The target is the YacP-like NYN domain protein from Chlamydiota.

Target sequence: MRYFVDGYNLLFHLTKKRNPLRQYRHELITYFANSISSFLDIVLVFDGSDPHEKHSTKHHIDQVEIIYTPMCMTADFYIFEEIQLHKNPAHTTVVSNDQELIIRCRALGAKTLSLTDFLSYIAKKNAKKKRSIVTPAQETSQEIFRLLKIFEDKLKEP

Starting minibinder sequence: SRASRRPREGETEEEFRRRMRRRRALRVALRILREGIRSAQEYADANPDADPGEVSVVVDFREQRAINSAQAYLANN

Backbone model:
């Protein structure tokens, strides 16, 4: 199953910032590469900002595929075109809250998920993959408190 | 600590300045971590009826970003 995700739409959902900086894009890619890519086939699609780039560019970080579209093409248009040209659309899932995109992609035979349902699915897959009662979020919280203690203790040293 | 803000016995001026820069960097990294915790808690508190799986991913993302940002700051300072 191949998951097509509008990268900036997801970034807004995760950060609640309307104008994500380029550093937030890198943090999303890093998060998926480190935490998720081992068990999901993910394509993150970002609207391009380079007026000289006429074609979509493809990159990889670990198992995460990253697409930058040209300025004349939205992430939604890229995703729809990819599904329209796909030999087996039933093996694709579109992740979006855009109802128009969802309806059009379903008509092509693609599966669809809302952003909320996708994130909930990720949470369940992460728990099963580790075969542990400790979730990735609990592991991250444990690490952040460990670092807090280390840094605080170092500042107390003479 | 007031003792840590003075050169140690046998410490060169360069060693002292490097130690003071490191302490400043640690204070910034702590602030980054604490801001990340607060941001994640604020999301969870603002969304009490949201899907717990979604909330856990948002919290995880925001806290991981704080860890990465604090560690990157220390590596560069």
């Amino acid at each position: 199953m191949r998951y097509f995700v509008d990268g900036y739409n997801l970034l807004f959902h995760l950060t609640k910032k309307r104008n994500p900086l380029r550093q937030y894009r890198h943090e999303l890619i890093t998060y998926f590469a480190n935490s998720i890519s081992s068990f999901l086939d993910i394509v993150l699609v970002f609207d391009g900002s380079d007026p000289h780039e006429k074609h979509s560019t493809k990159h990889h970080i670990d198992q995460v595929e990253i697409i930058y579209t040209p300025m004349c093409m939205t992430a939604d248009f890229y995703i729809f075109e990819e599904i329209q040209l796909h030999k087996n659309p039933a093996h694709t899932t579109v992740v979006s809250n855009d109802q128009e995109l969802i309806i059009r992609c379903r008509a092509l035979g693609a599966k669809t998920l809302s952003l909320t349902d996708f994130l909930s699915y990720i949470a369940k897959k992460n728990a099963k993959k580790k075969r542990s009662i400790v979730t990735p979020a609990q592991e991250t919280s444990q690490e952040i408190f460990r670092l807090l203690k280390i840094f605080e203790d170092k500042l107390k040293e003479p | 600590s007031r003792a840590s803000r003075r050169p140690r016995e046998g410490e060169t001026e360069e060693e002292f300045r490097r130690r003071m820069r490191r302490r400043r960097a640690l204070r910034v990294a702590l602030r980054i971590l604490r801001e990340g915790i607060r941001s994640a808690q604020e999301y969870a508190d603002a969304n009490p009826d949201a899907d717990p799986g979604e909330v856990s991913v948002v919290v995880d993302f925001r806290e991981q970003r704080a860890i990465n940002s604090a560690q990157a700051y220390l590596a560069n300072n």

All structures, and every judgment of whether a change strengthened, weakened or preserved binding, were computed rather than measured.

## Step 1: L33R, D60E and A66E

Binder Leu33, in helix 1, lay against target Ile144, Leu147, Leu148 and Phe151. In the binder's helix 2, Asp60 hydrogen-bonded to target Tyr31 and Thr140, and Ala66 grazed target Ile144. Together, L33R, D60E and A66E were a predicted loss for binding, so the start remained the running best.

The binder shifted, with Arg33 bonding to target Thr140 and Glu60 keeping only target Tyr31. Putting a charge into a hydrophobic patch was a likely cause, though no replacement was tested alone.

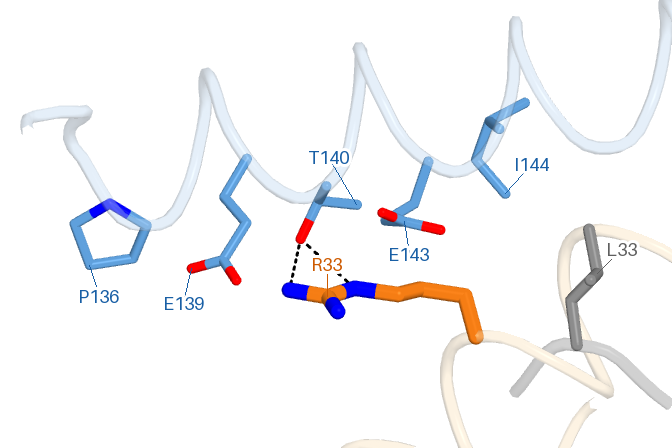
L33R near target Thr140, Glu143 and Ile144, with the old binder laid onto the new pose, the old side chain gray, the new one orange and target residues blue. These views use one predicted model apiece and draw its polar contacts as dashes; the text counts only contacts that most of the models share.

## Step 2: E63D and R65Q

In helix 2, binder Glu63 hydrogen-bonded to target Ser141 and touched Ile144, while binder Arg65 rested on target Tyr24 and Glu27. For E63D with R65Q, the model expected binding to fall, and the pair was dropped.

Asp63 lost the bond and sat against target Thr140 and Ile144, while Gln65 added a bond to target Glu27. The shorter aspartate may have held its charge uncomfortably close to nonpolar surface.

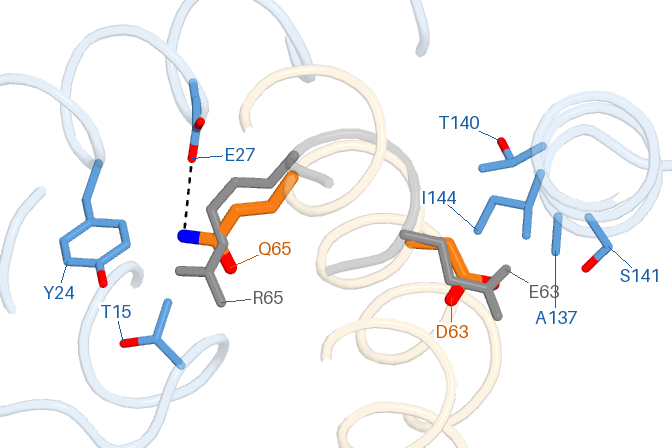
E63D and R65Q with target Tyr24, Glu27, Thr140, Ser141 and Ile144.

## Step 3: A3R

Binder Ala3 lay in a loop and made no lasting contact with the target. The binder with A3R was predicted to be comparable to the running best, which stayed unchanged. Arg3 found no partner either, which probably explained the indifference.

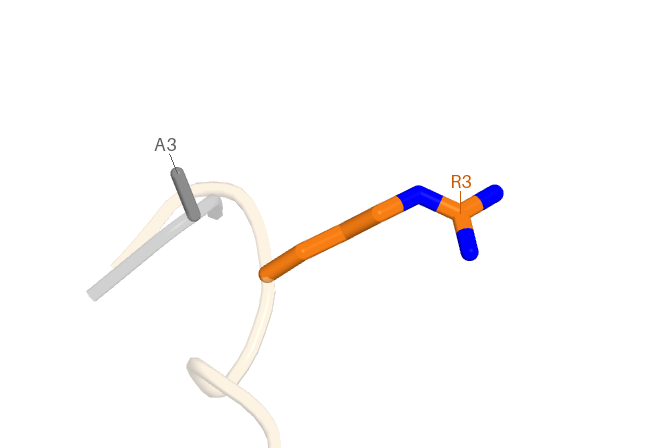
A3R, with the old binder laid onto the new pose and no target residue near enough to draw.

## Step 4: E63L

This replacement put leucine in place of binder Glu63, the neighbor of target Ser141 and Ile144. Taken alone, the E63L variant might well bind more tightly than the running best, the model suggested, and it was carried forward.

Leu63 nestled against target Thr140 and Ser141, and binder Gln64 now reached target Tyr31 and Thr140. A hydrogen bond does not always repay the cost of stripping water from a charged group, and this site apparently preferred a nonpolar side chain.

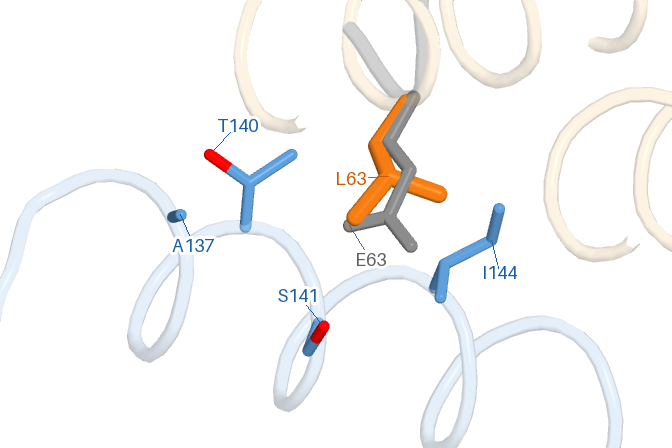
E63L with target Ala137, Thr140, Ser141 and Ile144.

## Step 5: L26Y, Q64K and Q71W

Binder Leu26, in helix 1, touched target Phe151, Lys154 and Leu155. In helix 2, Gln64 met target Tyr31 and Thr140, and Gln71 only brushed target Leu147. The combination of L26Y, Q64K and Q71W was a computed gain for binding and became the running best.

Tyr26 kept the same partners, Lys64 added a hydrogen bond to target Ser35, and Trp71 covered target Leu147 and Phe151. Burying more hydrophobic surface plausibly helped, but the credit could not be divided.

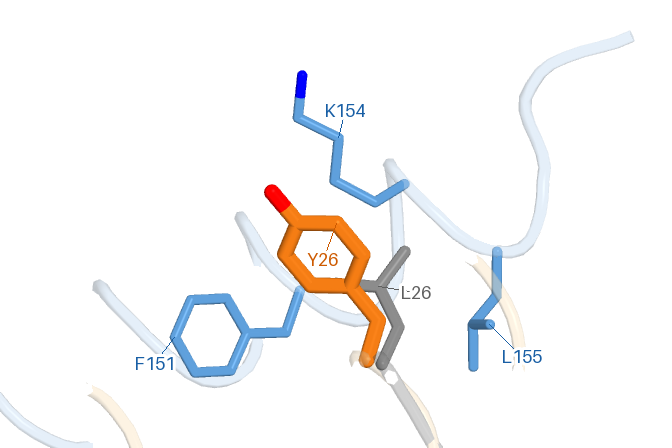
L26Y with target Phe151, Lys154 and Leu155.

## Step 6: L33F and D51Y

Binder Leu33 occupied the patch running from target Ile144 to Phe151, and binder Asp51, in a loop, hydrogen-bonded to target Ser120. For L33F with D51Y, the model expected binding to fall sharply, and neither was kept.

Phe33 lost target Ile144, nearby helix 1 contacts loosened, and Tyr51 merely skimmed the target without the bond. An ill-fitting ring, the missing bond or both could have been responsible.

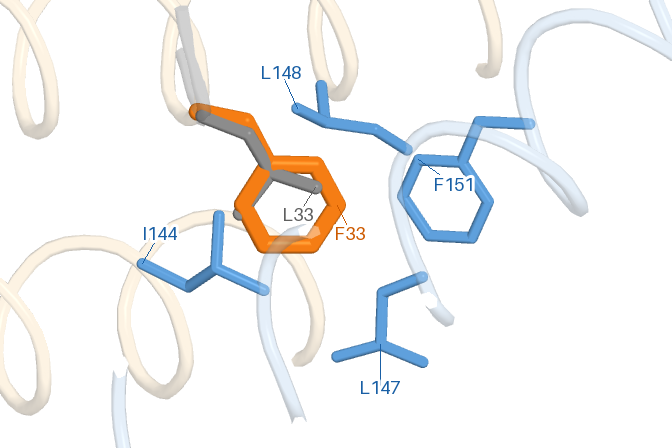
L33F with target Ile144, Leu147, Leu148 and Phe151.

## Step 7: A3R

Binder Ala3, still without a steady target partner, was replaced again in the updated design. With A3R, the binder was modelled as a match for the running best, and alanine stayed. Arg3 again engaged nothing, and binder Glu54 lost a hydrogen bond to target Thr116 at no evident cost.

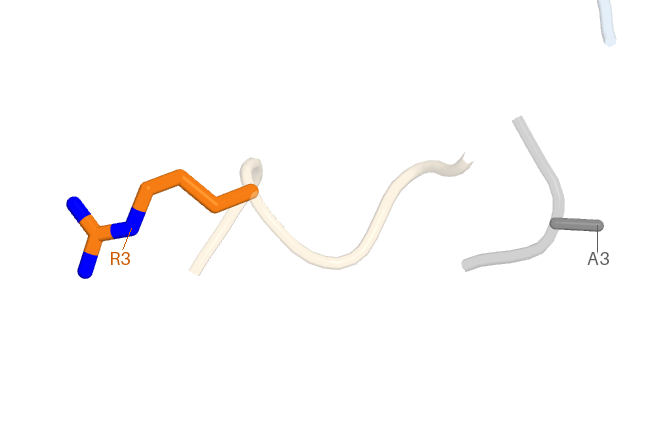
A3R, with the old binder overlaid on the new pose and no target residue within drawing range.

## Step 8: Y26W and E54F

Binder Tyr26 lay on target Phe151, Lys154 and Leu155. Binder Glu54, in helix 2, hydrogen-bonded to target His13 and Thr116 and touched Leu119. By prediction, the variant with Y26W and E54F might well bind far less tightly than the running best, so it was set aside.

Trp26 retained its neighbors, whereas Phe54 touched target Thr116 and Leu119 but made neither bond. Losing the polar link to target His13 seemed a likely cause, although the bulk of Trp26 could have contributed.

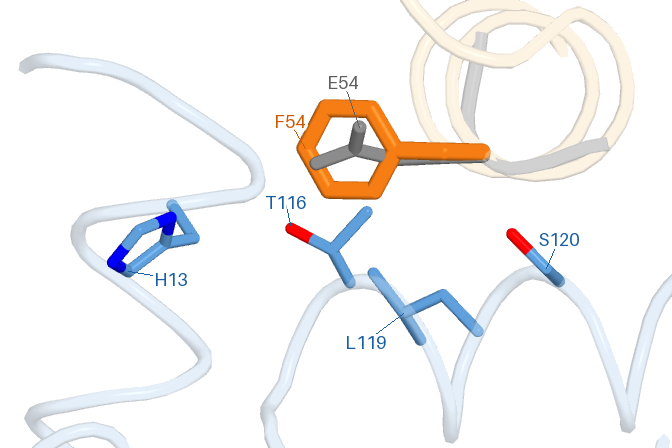
E54F with target His13, Thr116, Leu119 and Ser120.

## Step 9: L30M and R65A

Binder Leu30, in helix 1, contacted target Leu148, Phe151, Glu152 and Leu155, and binder Arg65 lay across target Tyr24 and Glu27. L30M with R65A was a predicted gain for binding, and both were carried forward.

Met30 kept all those partners but target Leu155, and Ala65 touched only target Glu27. Binder Arg34 traded its salt bridge with target Glu152 for contact with Leu148, while binder Val59 and Leu63 reached target Ala137 and Ile144, respectively. The replaced residues' own contacts did not explain the gain; perhaps the helices settled more snugly.

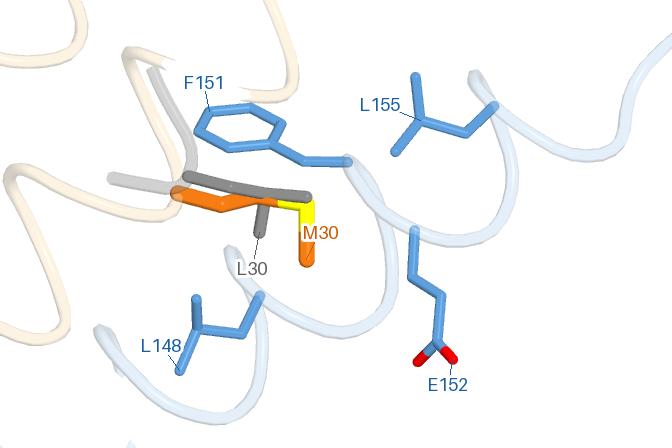
L30M with target Leu148, Phe151, Glu152 and Leu155.

## Step 10: R8W

Binder Arg8, in a loop, touched the target's terminal Pro158 and hydrogen-bonded to its backbone. For R8W, the model expected binding to hold, and the running best stood. Trp8 kept the contact without the bond, suggesting that a bond to this probably mobile chain end was worth little.

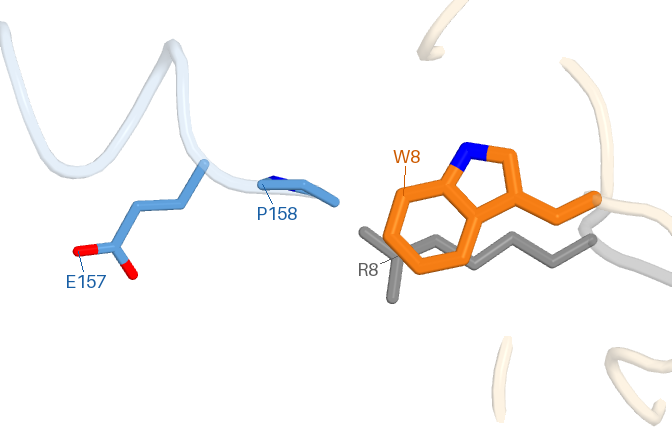
R8W with target Glu157 and Pro158.

## Step 11: R23V and N68I

Binder Arg23, in helix 1, hydrogen-bonded to the backbone of target Leu155, and binder Asn68, in helix 2, bonded to target Glu27. The binder with R23V and N68I was computed to be on a par with the running best and was not adopted.

Both bonds disappeared, but Val23 still touched target Leu155 and Ile68 met target Gln23 and Tyr24. Binder Arg22 also took over from Arg8 at the target's tail, so gains may have offset losses.

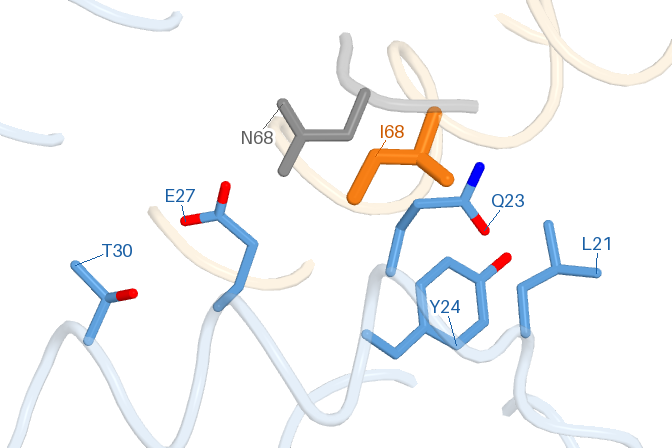
N68I with target Gln23, Tyr24 and Glu27.

## Step 12: F61W and N68Y

Binder Phe61, in helix 2, sat among target Leu14, Glu27, Leu28 and Tyr31, with binder Asn68 also meeting that glutamate. The variant with F61W and N68Y might well bind much less tightly than the running best, according to the model, and was discarded.

Trp61 reached further, to target Leu11, Thr15 and Tyr24, while Tyr68 moved to target His26 and Thr30. More contacts need not mean a better fit: the larger ring may have crowded the pocket, though Tyr68 could share the blame.

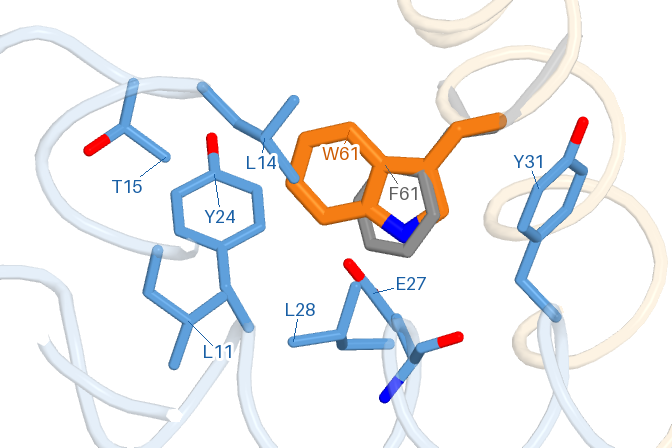
F61W with target Leu11, Leu14, Tyr24, Glu27, Leu28 and Tyr31.

## Step 13: E54Y, V57W and N68Y

Along the binder's helix 2, Glu54 bonded to target His13, Val57 fitted against target Tyr31, Leu119 and Ala123, and Asn68 bonded to target Glu27. E54Y, V57W and N68Y together were a large predicted loss for binding, and none was kept.

Tyr54 preserved the bond, Trp57 now met target Phe32, Ser35 and Leu119, and Tyr68 lay on target Tyr24, Glu27 and Leu28. Binder Asp51, Val59 and Asp60 all lost interactions, as though the added bulk had wedged the helix out of its seat.

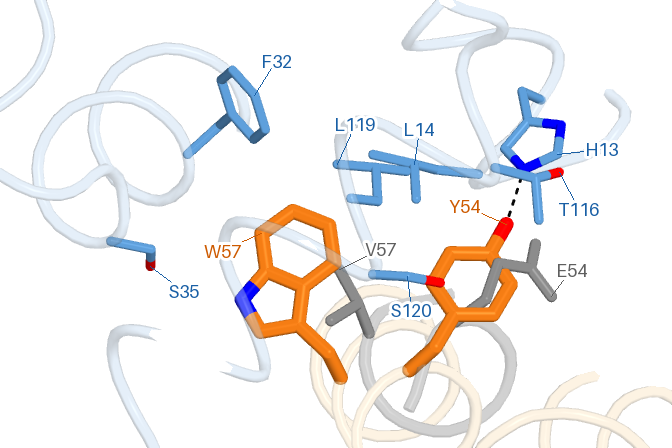
E54Y and V57W with target His13, Phe32, Ser35, Thr116 and Leu119.

## Step 14: L63I and S69P

In helix 2, binder Leu63 contacted target Thr140, Ser141 and Ile144, while binder Ser69 hardly reached target Glu27. For L63I with S69P, the model expected binding to drop steeply, leaving the running best in place.

Ile63 lost target Ser141, and Pro69 remained peripheral. These small changes scarcely explained the result. Proline lacks the backbone hydrogen that a helix relies on, so it may have disturbed helix 2, although its effect was not isolated.

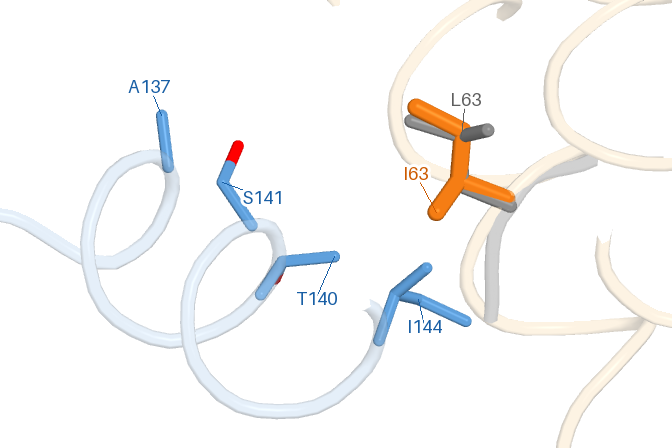
L63I with target Ala137, Thr140, Ser141 and Ile144.

## Step 15: E54F and R62E

Binder Glu54 bonded to target His13, and binder Arg62, also in helix 2, bonded to the backbone of target Leu14 and touched Thr15. The binder with E54F and R62E was predicted to be far weaker than the running best and was dropped.

Both bonds vanished, and a new salt bridge from Glu62 to target Arg18 apparently could not compensate. E54F had now appeared in two large losses, which cast suspicion on it without proving the case.

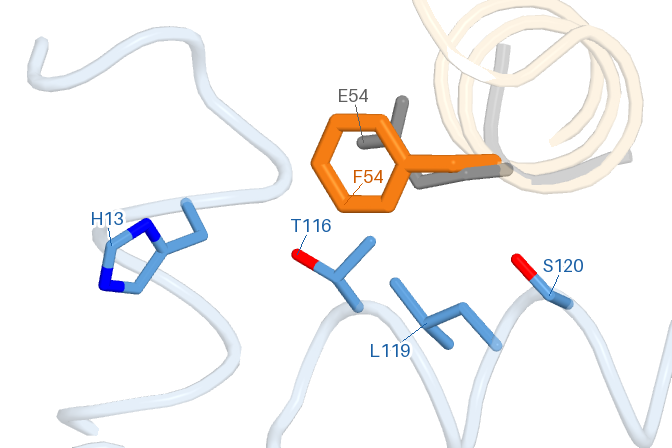
E54F beside target His13, Thr116, Leu119 and Ser120.

## Step 16: F61K

Lysine replaced binder Phe61 in the pocket formed by target Leu14, Glu27, Leu28 and Tyr31. Taken alone, the F61K variant might well bind far less tightly than the running best, the computation indicated, so phenylalanine stayed.

Lys61 made no stable contact, the binder shifted, and its bonds to target His13 and Ser120 were lost. The ring probably served as an anchor in a largely hydrophobic pocket that could not accommodate a charge.

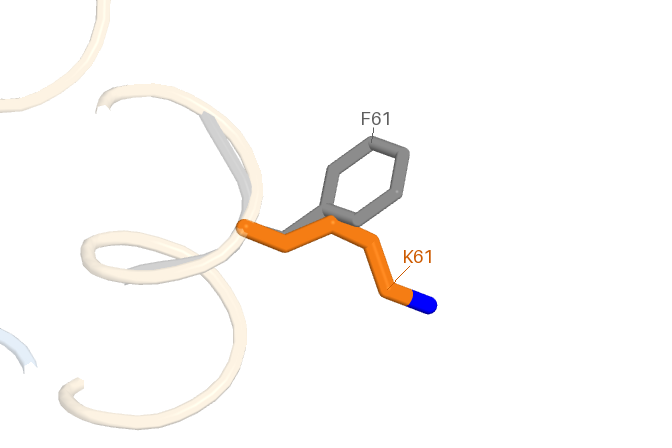
F61K, with the old binder laid onto the new pose and no target residue close enough to draw.

## The design and its lessons

The best design came from step 9 and carried L26Y, L30M, E63L, Q64K, R65A and Q71W. It was predicted to bind far better than the start, with a confidently modelled interface.

Final sequence: SRASRRPREGETEEEFRRRMRRRRAYRVAMRILREGIRSAQEYADANPDADPGEVSVVVDFRLKAAINSAWAYLANN

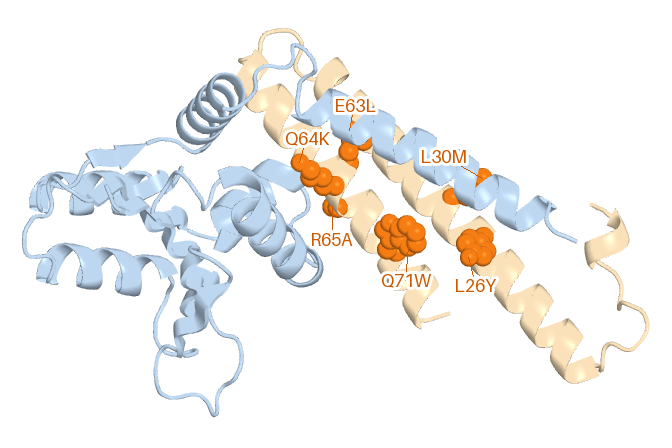
The whole final complex, with the target pale blue, the binder pale orange and side chains that differ from the start as orange spheres.

The predictions favored hydrophobic cover for the target helix from Ile144 to Leu155, supplied by binder Tyr26, Met30, Leu33, Ile37, Ile67, Trp71 and Leu74. On the binder's helix 2, single replacements gave the clearest evidence, supporting phenylalanine over lysine at 61 and leucine over glutamate at 63. The favored design also had small side chains at binder positions 57 and 65 and lysine at 64. It kept hydrogen bonds from binder Asp51, Glu54, Asp60 and Arg62 to target Ser120, His13, Tyr31 and the Leu14 backbone, respectively, while changes at binder positions 3, 8 and 23 mattered little.

The predictions argued against a positive charge at binder position 61. Less certainly, because those replacements came in groups, they also disfavored arginine at 33, aromatic rings at 33, 51, 54 and 57, tryptophan at 61, charge reversal at 62 and proline within helix 2.